# Designing an antibody Fv against an Anaerotignum head-tail connector protein

The starting design was an antibody Fv that sat against a largely helical face of a head-tail connector protein from Anaerotignum. All structures and outcomes described here came from model predictions, and none from experiment.

Target sequence (possibly a single domain): MKISDLTIEEVKLFCRAEGEAEEDILFAAIMDAGKQFIQSQTGMSEEEIDTKADLTLAFLMLAADMYENRTYTILTSGKTPNINPAASAIINQYCRIIL

Starting Fv: VH: EVQLVQSGPELKKPGASVKVSCKASGYSSTLYFMNWVRQAPGQGLEWMGWILSGFGYPTYADDFKGRFVFSLDTSVSTAYLQISSLKAEDTAVYYCERHDKDYNWGQGTLVTVSS VL: DIQVTQSPSSLSASVGDRVTITCITSTDAGKSVNWYQQKPGKVPKLLISGASSLKPGVPSRFSGSGSGTDFTLTISSLQPEDVATYYCLQYTSSSETFGQGTKVEIK

Computed backbone of the complex, before any changes:
């Protein structure tokens, strides 16, 4: 399952917000912020991210954290968020370290 | 039409194992939660946990960490609950419930544990 | 550890009465509370999702309200077919917790 295959309705289902049509704009923003966050942390392109199924799970976990805590604005401001440790662990496996 | 059909009732002795199946049909979505809910005789509903489709990722309620294992076989659209080292207090109806647009429940599986 | 306290544990009312059932959560649930009906010998049925969203096919005499920690299910005019046990459920992205249930009977 790829991040690019996820619909807003599927992300809402994972976040337990199914049937909340008023929140479609919020979820679109959360999905954009989550993709940008993973790309920023890993250095991977959007196409590269789609090749890793465990990053899709991390993306969903990140979306749930942002939704439950309303933290998607913090991710876009460049501050370090307090995210689910399992999602962070997955993302960190793909981090590029250039020394 | 969407359906969840569970396996039939089980009569087991303490210490044995049981595997309850929950077969889904009529669904088109590939991402969903399959929940497991227990109801002991004369008691309320008790959430046991869920398994996330597409990833096979289970989450267990605290009281159900250990002897309870969720699994999913997507090739036959079937979720499983396995209970090992059965105890008399495991006697209950076990429901599967698919969390998506339709919120459907399986018919329940009575597991009876007695000597 | 999330606790969900439902009250009363049982009630008896006449046909046509207004019935209210309350659900108190130990943590702020926002609107993440569902209400279920279980008739004797039947599987549970979802009545209300998201604190107040009435599911298709559910009679309009059922309504839900509340946010945060205090939630209410209301039956505006109790009918004989409403004899059941009612459960609230608090959910998050990682857990669910049922209330103890409220048994509703006709006098």
């Amino acid at each position: 399952m790829k991040i690019s295959d996820l619909t807003i309705e599927e992300v809402k289902l994972f976040c337990r917000a199914e049937g909340e049509a008023e929140e479609d704009i919020l979820f679109a923003a959360i999905m954009d912020a989550g993709k940008q966050f993973i790309q920023s942390q890993t250095g991977m392109s959007e196409e590269e991210i789609d090749t890793k199924a465990d990053l899709t799970l991390a993306f969903l976990m990140l979306a749930a954290d942002m939704y439950e805590n309303r933290t998607y604005t913090i991710l876009t401001s460049g501050k370090t968020p307090n995210i689910n440790p399992a999602a962070s662990a997955i993302i960190n496996q793909y981090c590029r370290i250039i020394l | 039409e969407v359906q969840l059909v569970q396996s039939g009732p089980e009569l087991k002795k303490p210490g044995a194992s049981v595997k309850v199946s929950c077969k889904a049909s009529g669904y088109s979505s590939t991402l969903y939660f399959m929940n497991w809910v227990r109801q002991a005789p004369g008691q309320g509903l008790e959430w046991m946990g869920w398994i996330l489709s597409g990833f096979g990722y289970p989450t267990y309620a605290d009281d159900f960490k250990g002897r309870f294992v969720f699994s999913l076989d997507t090739s036959v659209s079937t979720a499983y609950l396995q209970i090992s080292s059965l105890k008399a207090e495991d006697t209950a109806v076990y429901y599967c419930e698919r969390h998506d647009k339709d919120y459907n429940w399986g018919q329940g599986t009575l597991v009876t544990v007695s000597s | 550890d999330i606790q969900v306290t439902q009250s009363p544990s049982s009630l008896s009312a006449s046909v046509g009465d207004r019935v209210t059932i309350t659900c108190i959560t130990s943590t702020d649930a926002g609107k993440s509370v569902n209400w279920y009906q279980q008739k004797p010998g039947k599987v549970p049925k979802l009545l209300i999702s998201g604190a107040s969203s009435l599911k298709p096919g559910v009679p309009s005499r059922f309504s839900g309200s509340g946010s945060g920690t205090d939630f209410t299910l209301t039956i505006s005019s109790l009918q004989p077919e409403d004899v059941a046990t009612y459960y609230c459920l608090q959910y998050t992205s990682s857990s669910e917790t049922f209330g103890q249930g409220t048994k509703v009977e006709i006098k």

Binder residues are marked HC (heavy chain) or LC (light chain), and unmarked residues belong to the target. Numbering runs sequentially along each chain and follows no antibody scheme.

HC Leu31, HC Phe33, HC Leu52, HC Phe55 and HC Tyr57 covered a hydrophobic patch formed by target Met1, Phe14, Leu57, Leu60 and Met61. Target Arg16 lay against LC Tyr91, formed a salt bridge with LC Glu96 and hydrogen-bonded to HC His99. Further hydrogen bonds joined HC Tyr103 to target Glu18 and LC Ser93 to target Glu68. This design was the first template, the running best from which each candidate was made and against which it was judged.

## 1. HC Leu31, HC Gly54 and LC Gly30

Phenylalanine in place of HC Leu31, glutamate in place of HC Gly54 and arginine in place of LC Gly30 gave a predicted gain. In CDR-H1, the leucine had reached only target Met1 and Glu10, whereas the larger ring also met Leu13, Phe14 and Leu60. Neither glycine had made a steady contact. HC Glu54 now rested against Met1, and LC Arg30 sat near the like charge of Arg70. Fuller coverage of the hydrophobic patch was a plausible cause, although the swaps were not separated here. This candidate became the template.

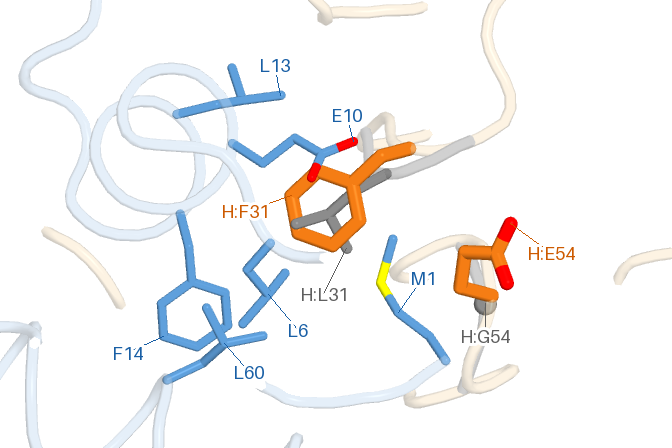
Phenylalanine in place of HC Leu31 and glutamate in place of HC Gly54 near target Met1, Leu13 and Phe14, with old side chains gray, new ones orange and target residues blue. Throughout, dashed lines are the polar contacts of just the one model drawn; the description keeps to bonds found in a majority of the models.

## 2. LC Ser32 and LC Ser93

Arginine in place of LC Ser32, together with glutamine in place of LC Ser93, brought a predicted gain. The CDR-L1 serine had lacked a steady partner, but arginine formed a salt bridge with target Glu68 and hydrogen-bonded to the backbone of Cys15 and Arg16. In CDR-L3, glutamine traded serine's bonds to Glu68 for a bond to the Phe14 backbone and lay against Phe14, Cys15 and Ala64. The longer side chains appeared to span gaps that serine could not, and both were carried forward.

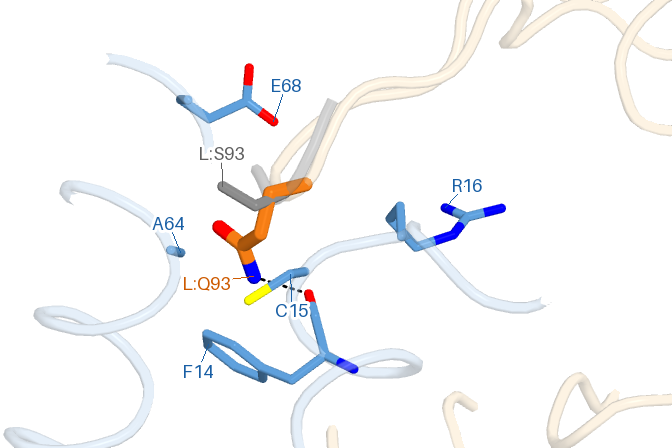
Glutamine in place of LC Ser93, with target Phe14, Cys15, Ala64 and Glu68.

## 3. HC Phe31 and HC Phe33

With arginine in place of HC Phe31 and aspartate in place of HC Phe33, the candidate suffered a large predicted loss. HC Arg31 kept only the contact with target Glu10, and HC Asp33 gave up Leu13 and Phe14 for a salt bridge to Arg16. The new ion pair apparently could not repay the removal of aromatic rings from a nonpolar surface. The template stayed as it was.

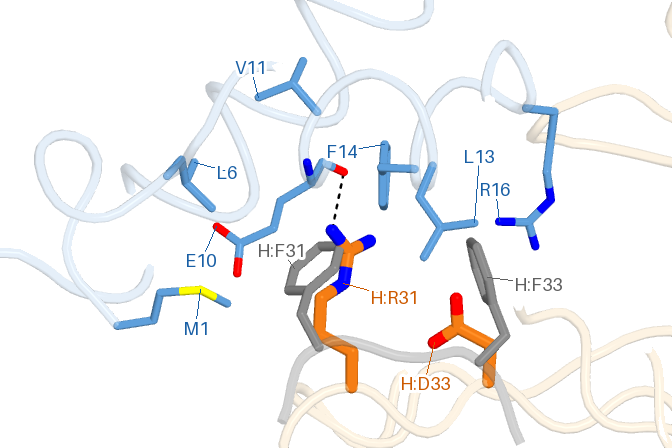
Arginine in place of HC Phe31 and aspartate in place of HC Phe33, with target Glu10, Leu13, Phe14 and Arg16.

## 4. HC Glu54

Aspartate in place of HC Glu54 left the prediction essentially unchanged. Glutamate had leaned on target Met1 from CDR-H2, and the shorter acid only grazed it, which suggested that this contact mattered little. The template kept its glutamate.

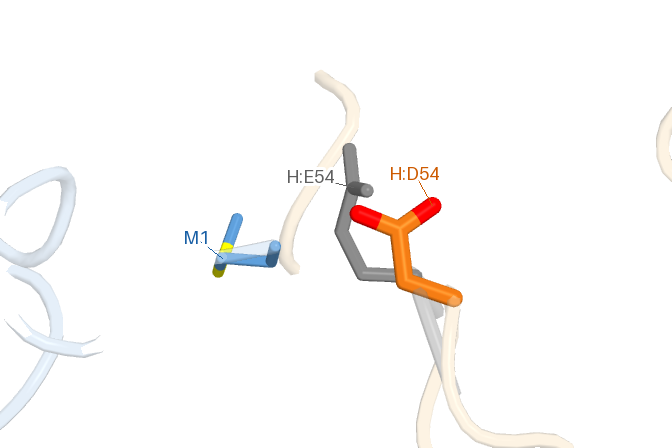
Aspartate in place of HC Glu54, beside target Met1.

## 5. LC Tyr91

Tryptophan in place of LC Tyr91 produced a predicted loss. Like tyrosine, it lay against target Arg16, and it added a hydrogen bond to that residue's backbone. However, LC Arg32 lost its bonds to the backbone of Cys15 and Arg16. The bulkier ring may have disturbed its neighbor, and the swap was dropped.

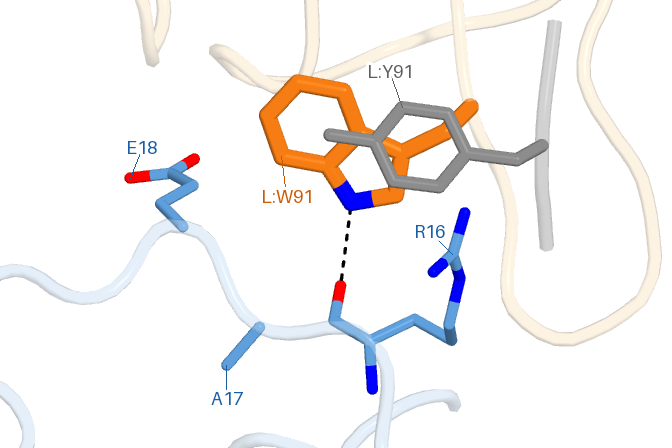
Tryptophan in place of LC Tyr91, with target Arg16, Ala17 and Glu18.

## 6. HC Phe31, HC Phe33 and LC Arg32

This candidate combined leucine in place of HC Phe31, tyrosine in place of HC Phe33 and serine in place of LC Arg32, and the predicted loss was large. Leucine touched only target Glu10, while serine forfeited the Glu68 salt bridge and the backbone bonds. Tyrosine retained Leu13 and Phe14, reached Arg16 and bonded to the Phe14 backbone. The whole Fv also shifted, so no single swap could be blamed, and none was kept.

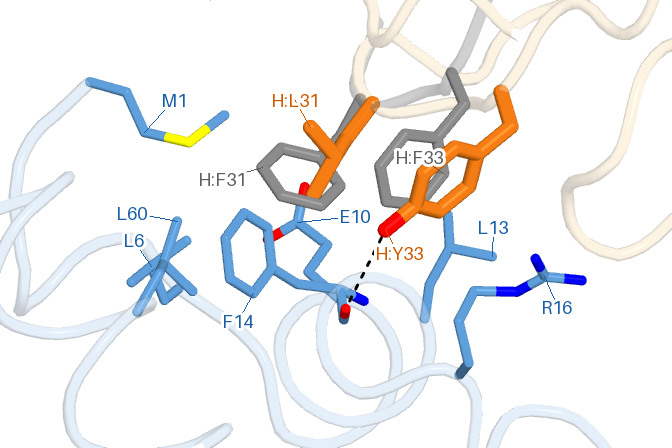
Leucine in place of HC Phe31 and tyrosine in place of HC Phe33, with target Glu10, Leu13, Phe14 and Arg16.

## 7. HC Phe55

Threonine in place of HC Phe55 caused a large predicted loss. The CDR-H2 ring had spread across target Met1, Thr56, Leu57 and Leu60, of which threonine reached only Leu57. A small polar side chain probably left much of this surface uncovered. Phenylalanine remained in the template.

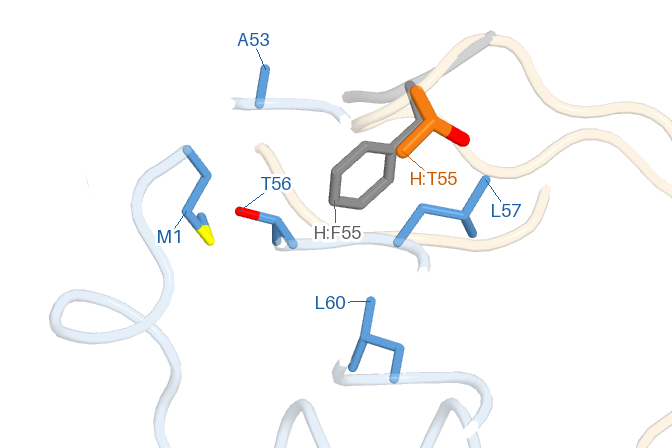
Threonine in place of HC Phe55, with target Met1, Thr56, Leu57 and Leu60.

## 8. HC Phe31

Lysine in place of HC Phe31 led to a predicted loss. It held on to target Met1 but let go of Glu10, Leu13, Phe14 and Leu60, and elsewhere HC Tyr57 parted from Leu57. A flexible, charged chain seemed a poor substitute for a flat hydrophobic ring, and it was not adopted.

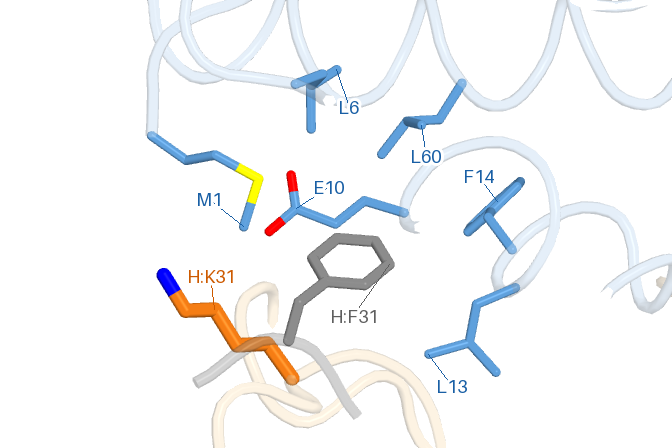
Lysine in place of HC Phe31, with target Met1, Glu10, Leu13, Phe14 and Leu60.

## 9. HC Phe33

With tyrosine in place of HC Phe33, the candidate was predicted to be about level with the template. Phenylalanine had contacted target Leu13 and Phe14, whereas tyrosine hydrogen-bonded to their backbone and rested on Leu13 and Arg16. Meanwhile HC Tyr57 lost Leu57 and Met61, so the changes may have offset each other. The template was left alone.

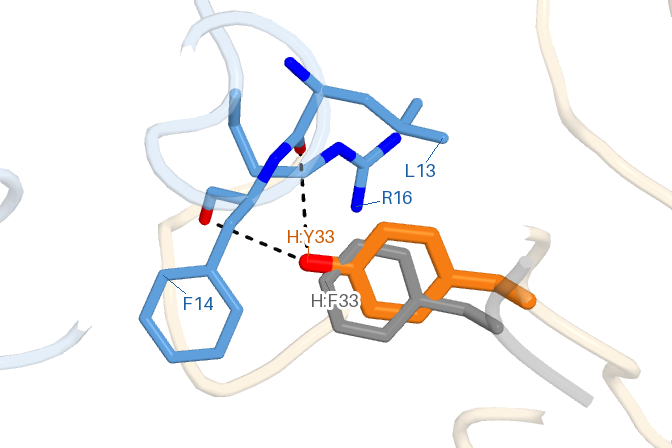
Tyrosine in place of HC Phe33, with target Leu13, Phe14 and Arg16.

## 10. LC Arg30

Isoleucine in place of LC Arg30 came out as a predicted loss. In the current template, this CDR-L1 arginine formed a salt bridge with target Glu68 and a hydrogen bond to its backbone. Isoleucine could only lie against Glu68, and LC Gln93 also lost its hold on Phe14 and Cys15. Pairing with the acid appeared to outweigh any repulsion from nearby Arg70, and LC Arg30 stayed.

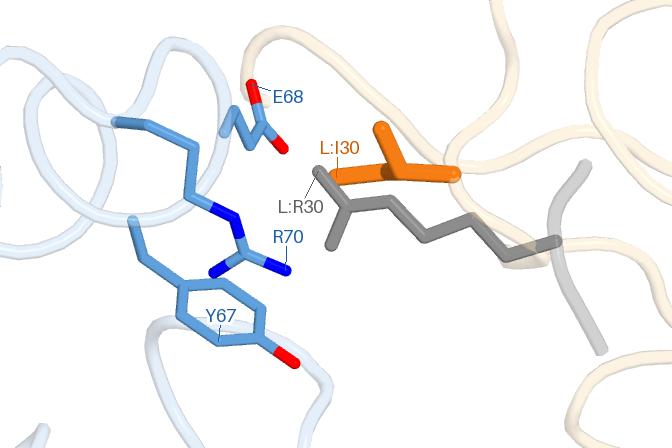
Isoleucine in place of LC Arg30, with target Tyr67, Glu68 and Arg70.

## 11. HC Phe31

Leucine in place of HC Phe31, this time alone, resulted in a predicted loss. It kept target Glu10 but missed Met1, Leu13, Phe14 and Leu60. Because leucine is also nonpolar, the ring's size and shape seemed to matter beyond its hydrophobicity. This reversal isolated the value of HC Phe31, which was retained.

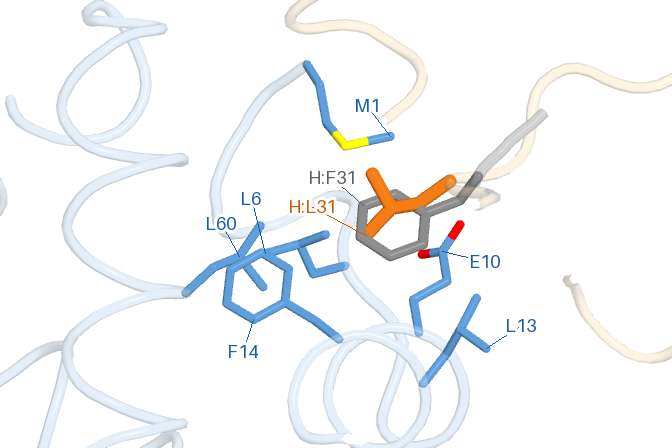
Leucine in place of HC Phe31, with target Met1, Glu10, Leu13, Phe14 and Leu60.

## 12. HC Phe31, HC Tyr57 and LC Glu96

Histidine in place of HC Phe31, phenylalanine in place of HC Tyr57 and tyrosine in place of LC Glu96 together gave a large predicted loss. The candidate could not be placed reliably on the target, so its contacts were unknown. The old HC residues had covered the hydrophobic patch, and LC Glu96 had paired with target Arg16. Any of the swaps could have contributed, and all were discarded.

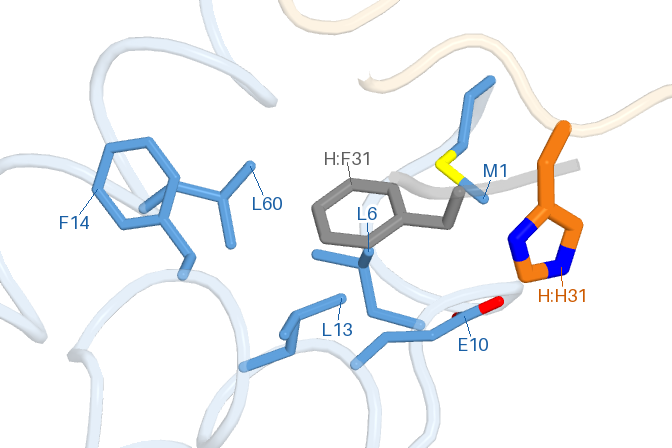
Histidine in place of HC Phe31, laid onto the template's pose near target Met1, Leu13, Phe14 and Leu60.

## 13. HC His99

Isoleucine in place of HC His99 yielded a predicted gain. The CDR-H3 histidine had contacted target Leu13 and Arg16 and hydrogen-bonded to Glu18, while isoleucine only brushed Leu13 and Arg16. HC Trp50 came into contact with Arg16, but LC Arg32 lost its bonds to the target backbone. These contacts did not readily explain the result. The candidate became the template.

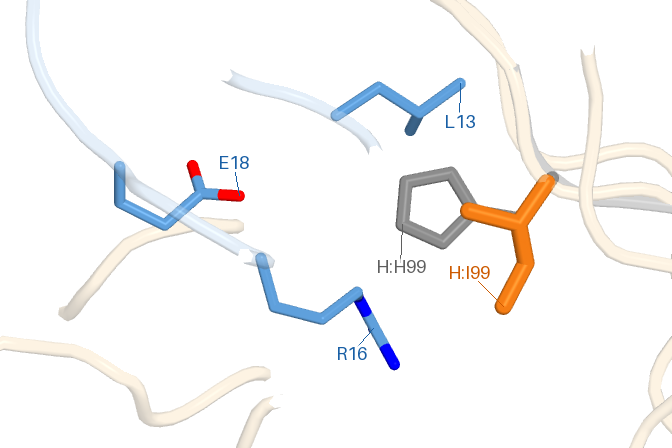
Isoleucine in place of HC His99, with target Leu13, Arg16 and Glu18.

## 14. HC Phe33, LC Arg32 and LC Ser49

For valine in place of HC Phe33, isoleucine in place of LC Arg32 and arginine in place of LC Ser49, a large loss was predicted. The Fv docked differently, with valine meeting target Leu26 and Ala29 instead of Leu13, Phe14 and Arg16. Isoleucine lost the Glu68 salt bridge and skimmed Asp24. LC Arg49, at a framework position that had made no steady contact, paired with Glu22. The swaps may have weakened the original site, favored another, or both, and none was carried forward.

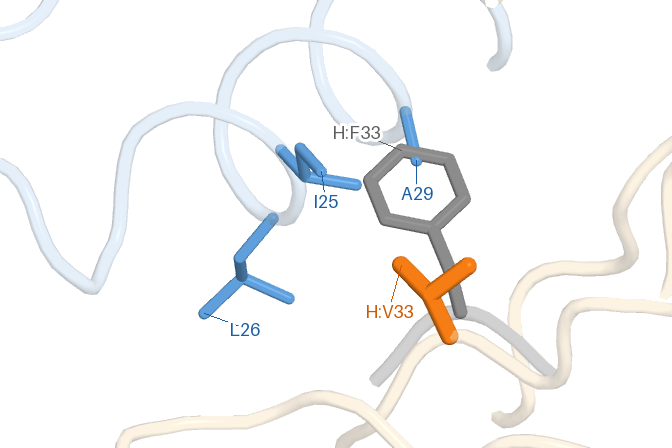
Valine in place of HC Phe33, with the template laid onto the new pose near target Ile25, Leu26 and Ala29.

## 15. HC Phe31 and LC Tyr91

Proline in place of HC Phe31 and aspartate in place of LC Tyr91 brought a large predicted loss. No dependable arrangement of the complex emerged, so new contacts could not be read. The swaps removed the rings that had covered the hydrophobic patch and flanked target Arg16, and proline may also have reshaped CDR-H1. The template stood.

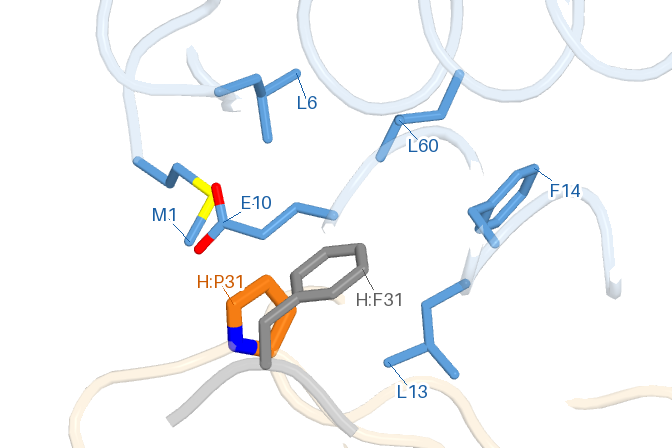
Proline in place of HC Phe31, with target Met1, Leu13, Phe14 and Leu60.

## The final design

Candidate 13 was the best overall, with a large predicted gain over the start and an interface modelled with moderate confidence. It carried HC Phe31, HC Glu54, HC Ile99, LC Arg30, LC Arg32 and LC Gln93.

Final Fv: VH: EVQLVQSGPELKKPGASVKVSCKASGYSSTFYFMNWVRQAPGQGLEWMGWILSEFGYPTYADDFKGRFVFSLDTSVSTAYLQISSLKAEDTAVYYCERIDKDYNWGQGTLVTVSS VL: DIQVTQSPSSLSASVGDRVTITCITSTDARKRVNWYQQKPGKVPKLLISGASSLKPGVPSRFSGSGSGTDFTLTISSLQPEDVATYYCLQYTQSSETFGQGTKVEIK

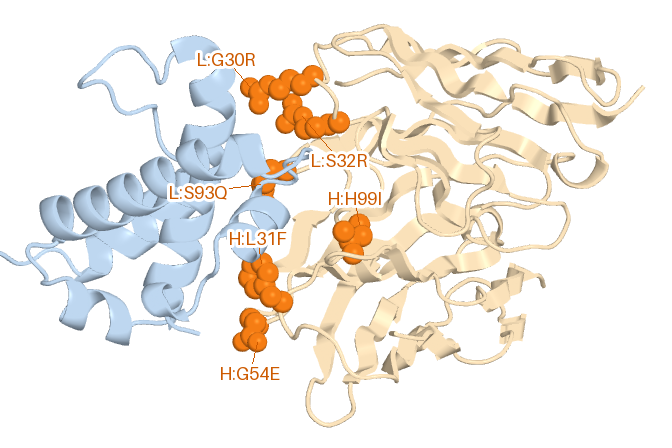
The whole final complex, with the target pale blue, the binder pale orange and side chains that differ from the start as orange spheres.

## What this target wants from a binder

The predictions favored aromatic rings over the patch around target Met1, Leu13, Phe14, Leu57 and Leu60. Single swaps supported HC Phe31 and HC Phe55 most clearly. HC position 33 accepted phenylalanine or tyrosine, and HC position 54 took either acid.

Beside that patch, they favored long polar side chains and complementary charges. LC Arg30 and LC Arg32 engaged target Glu68, LC Gln93 reached the Phe14 backbone, and LC Glu96 paired with Arg16, although only LC Arg30 was tested alone. Near Arg16, tyrosine was preferred to tryptophan at LC position 91, and isoleucine to histidine at HC position 99.

The predictions disfavored trading the HC rings for smaller or charged side chains, or making LC position 30 nonpolar. A new hydrogen bond or salt bridge was no assurance of a predicted gain, especially when it came at the expense of hydrophobic coverage.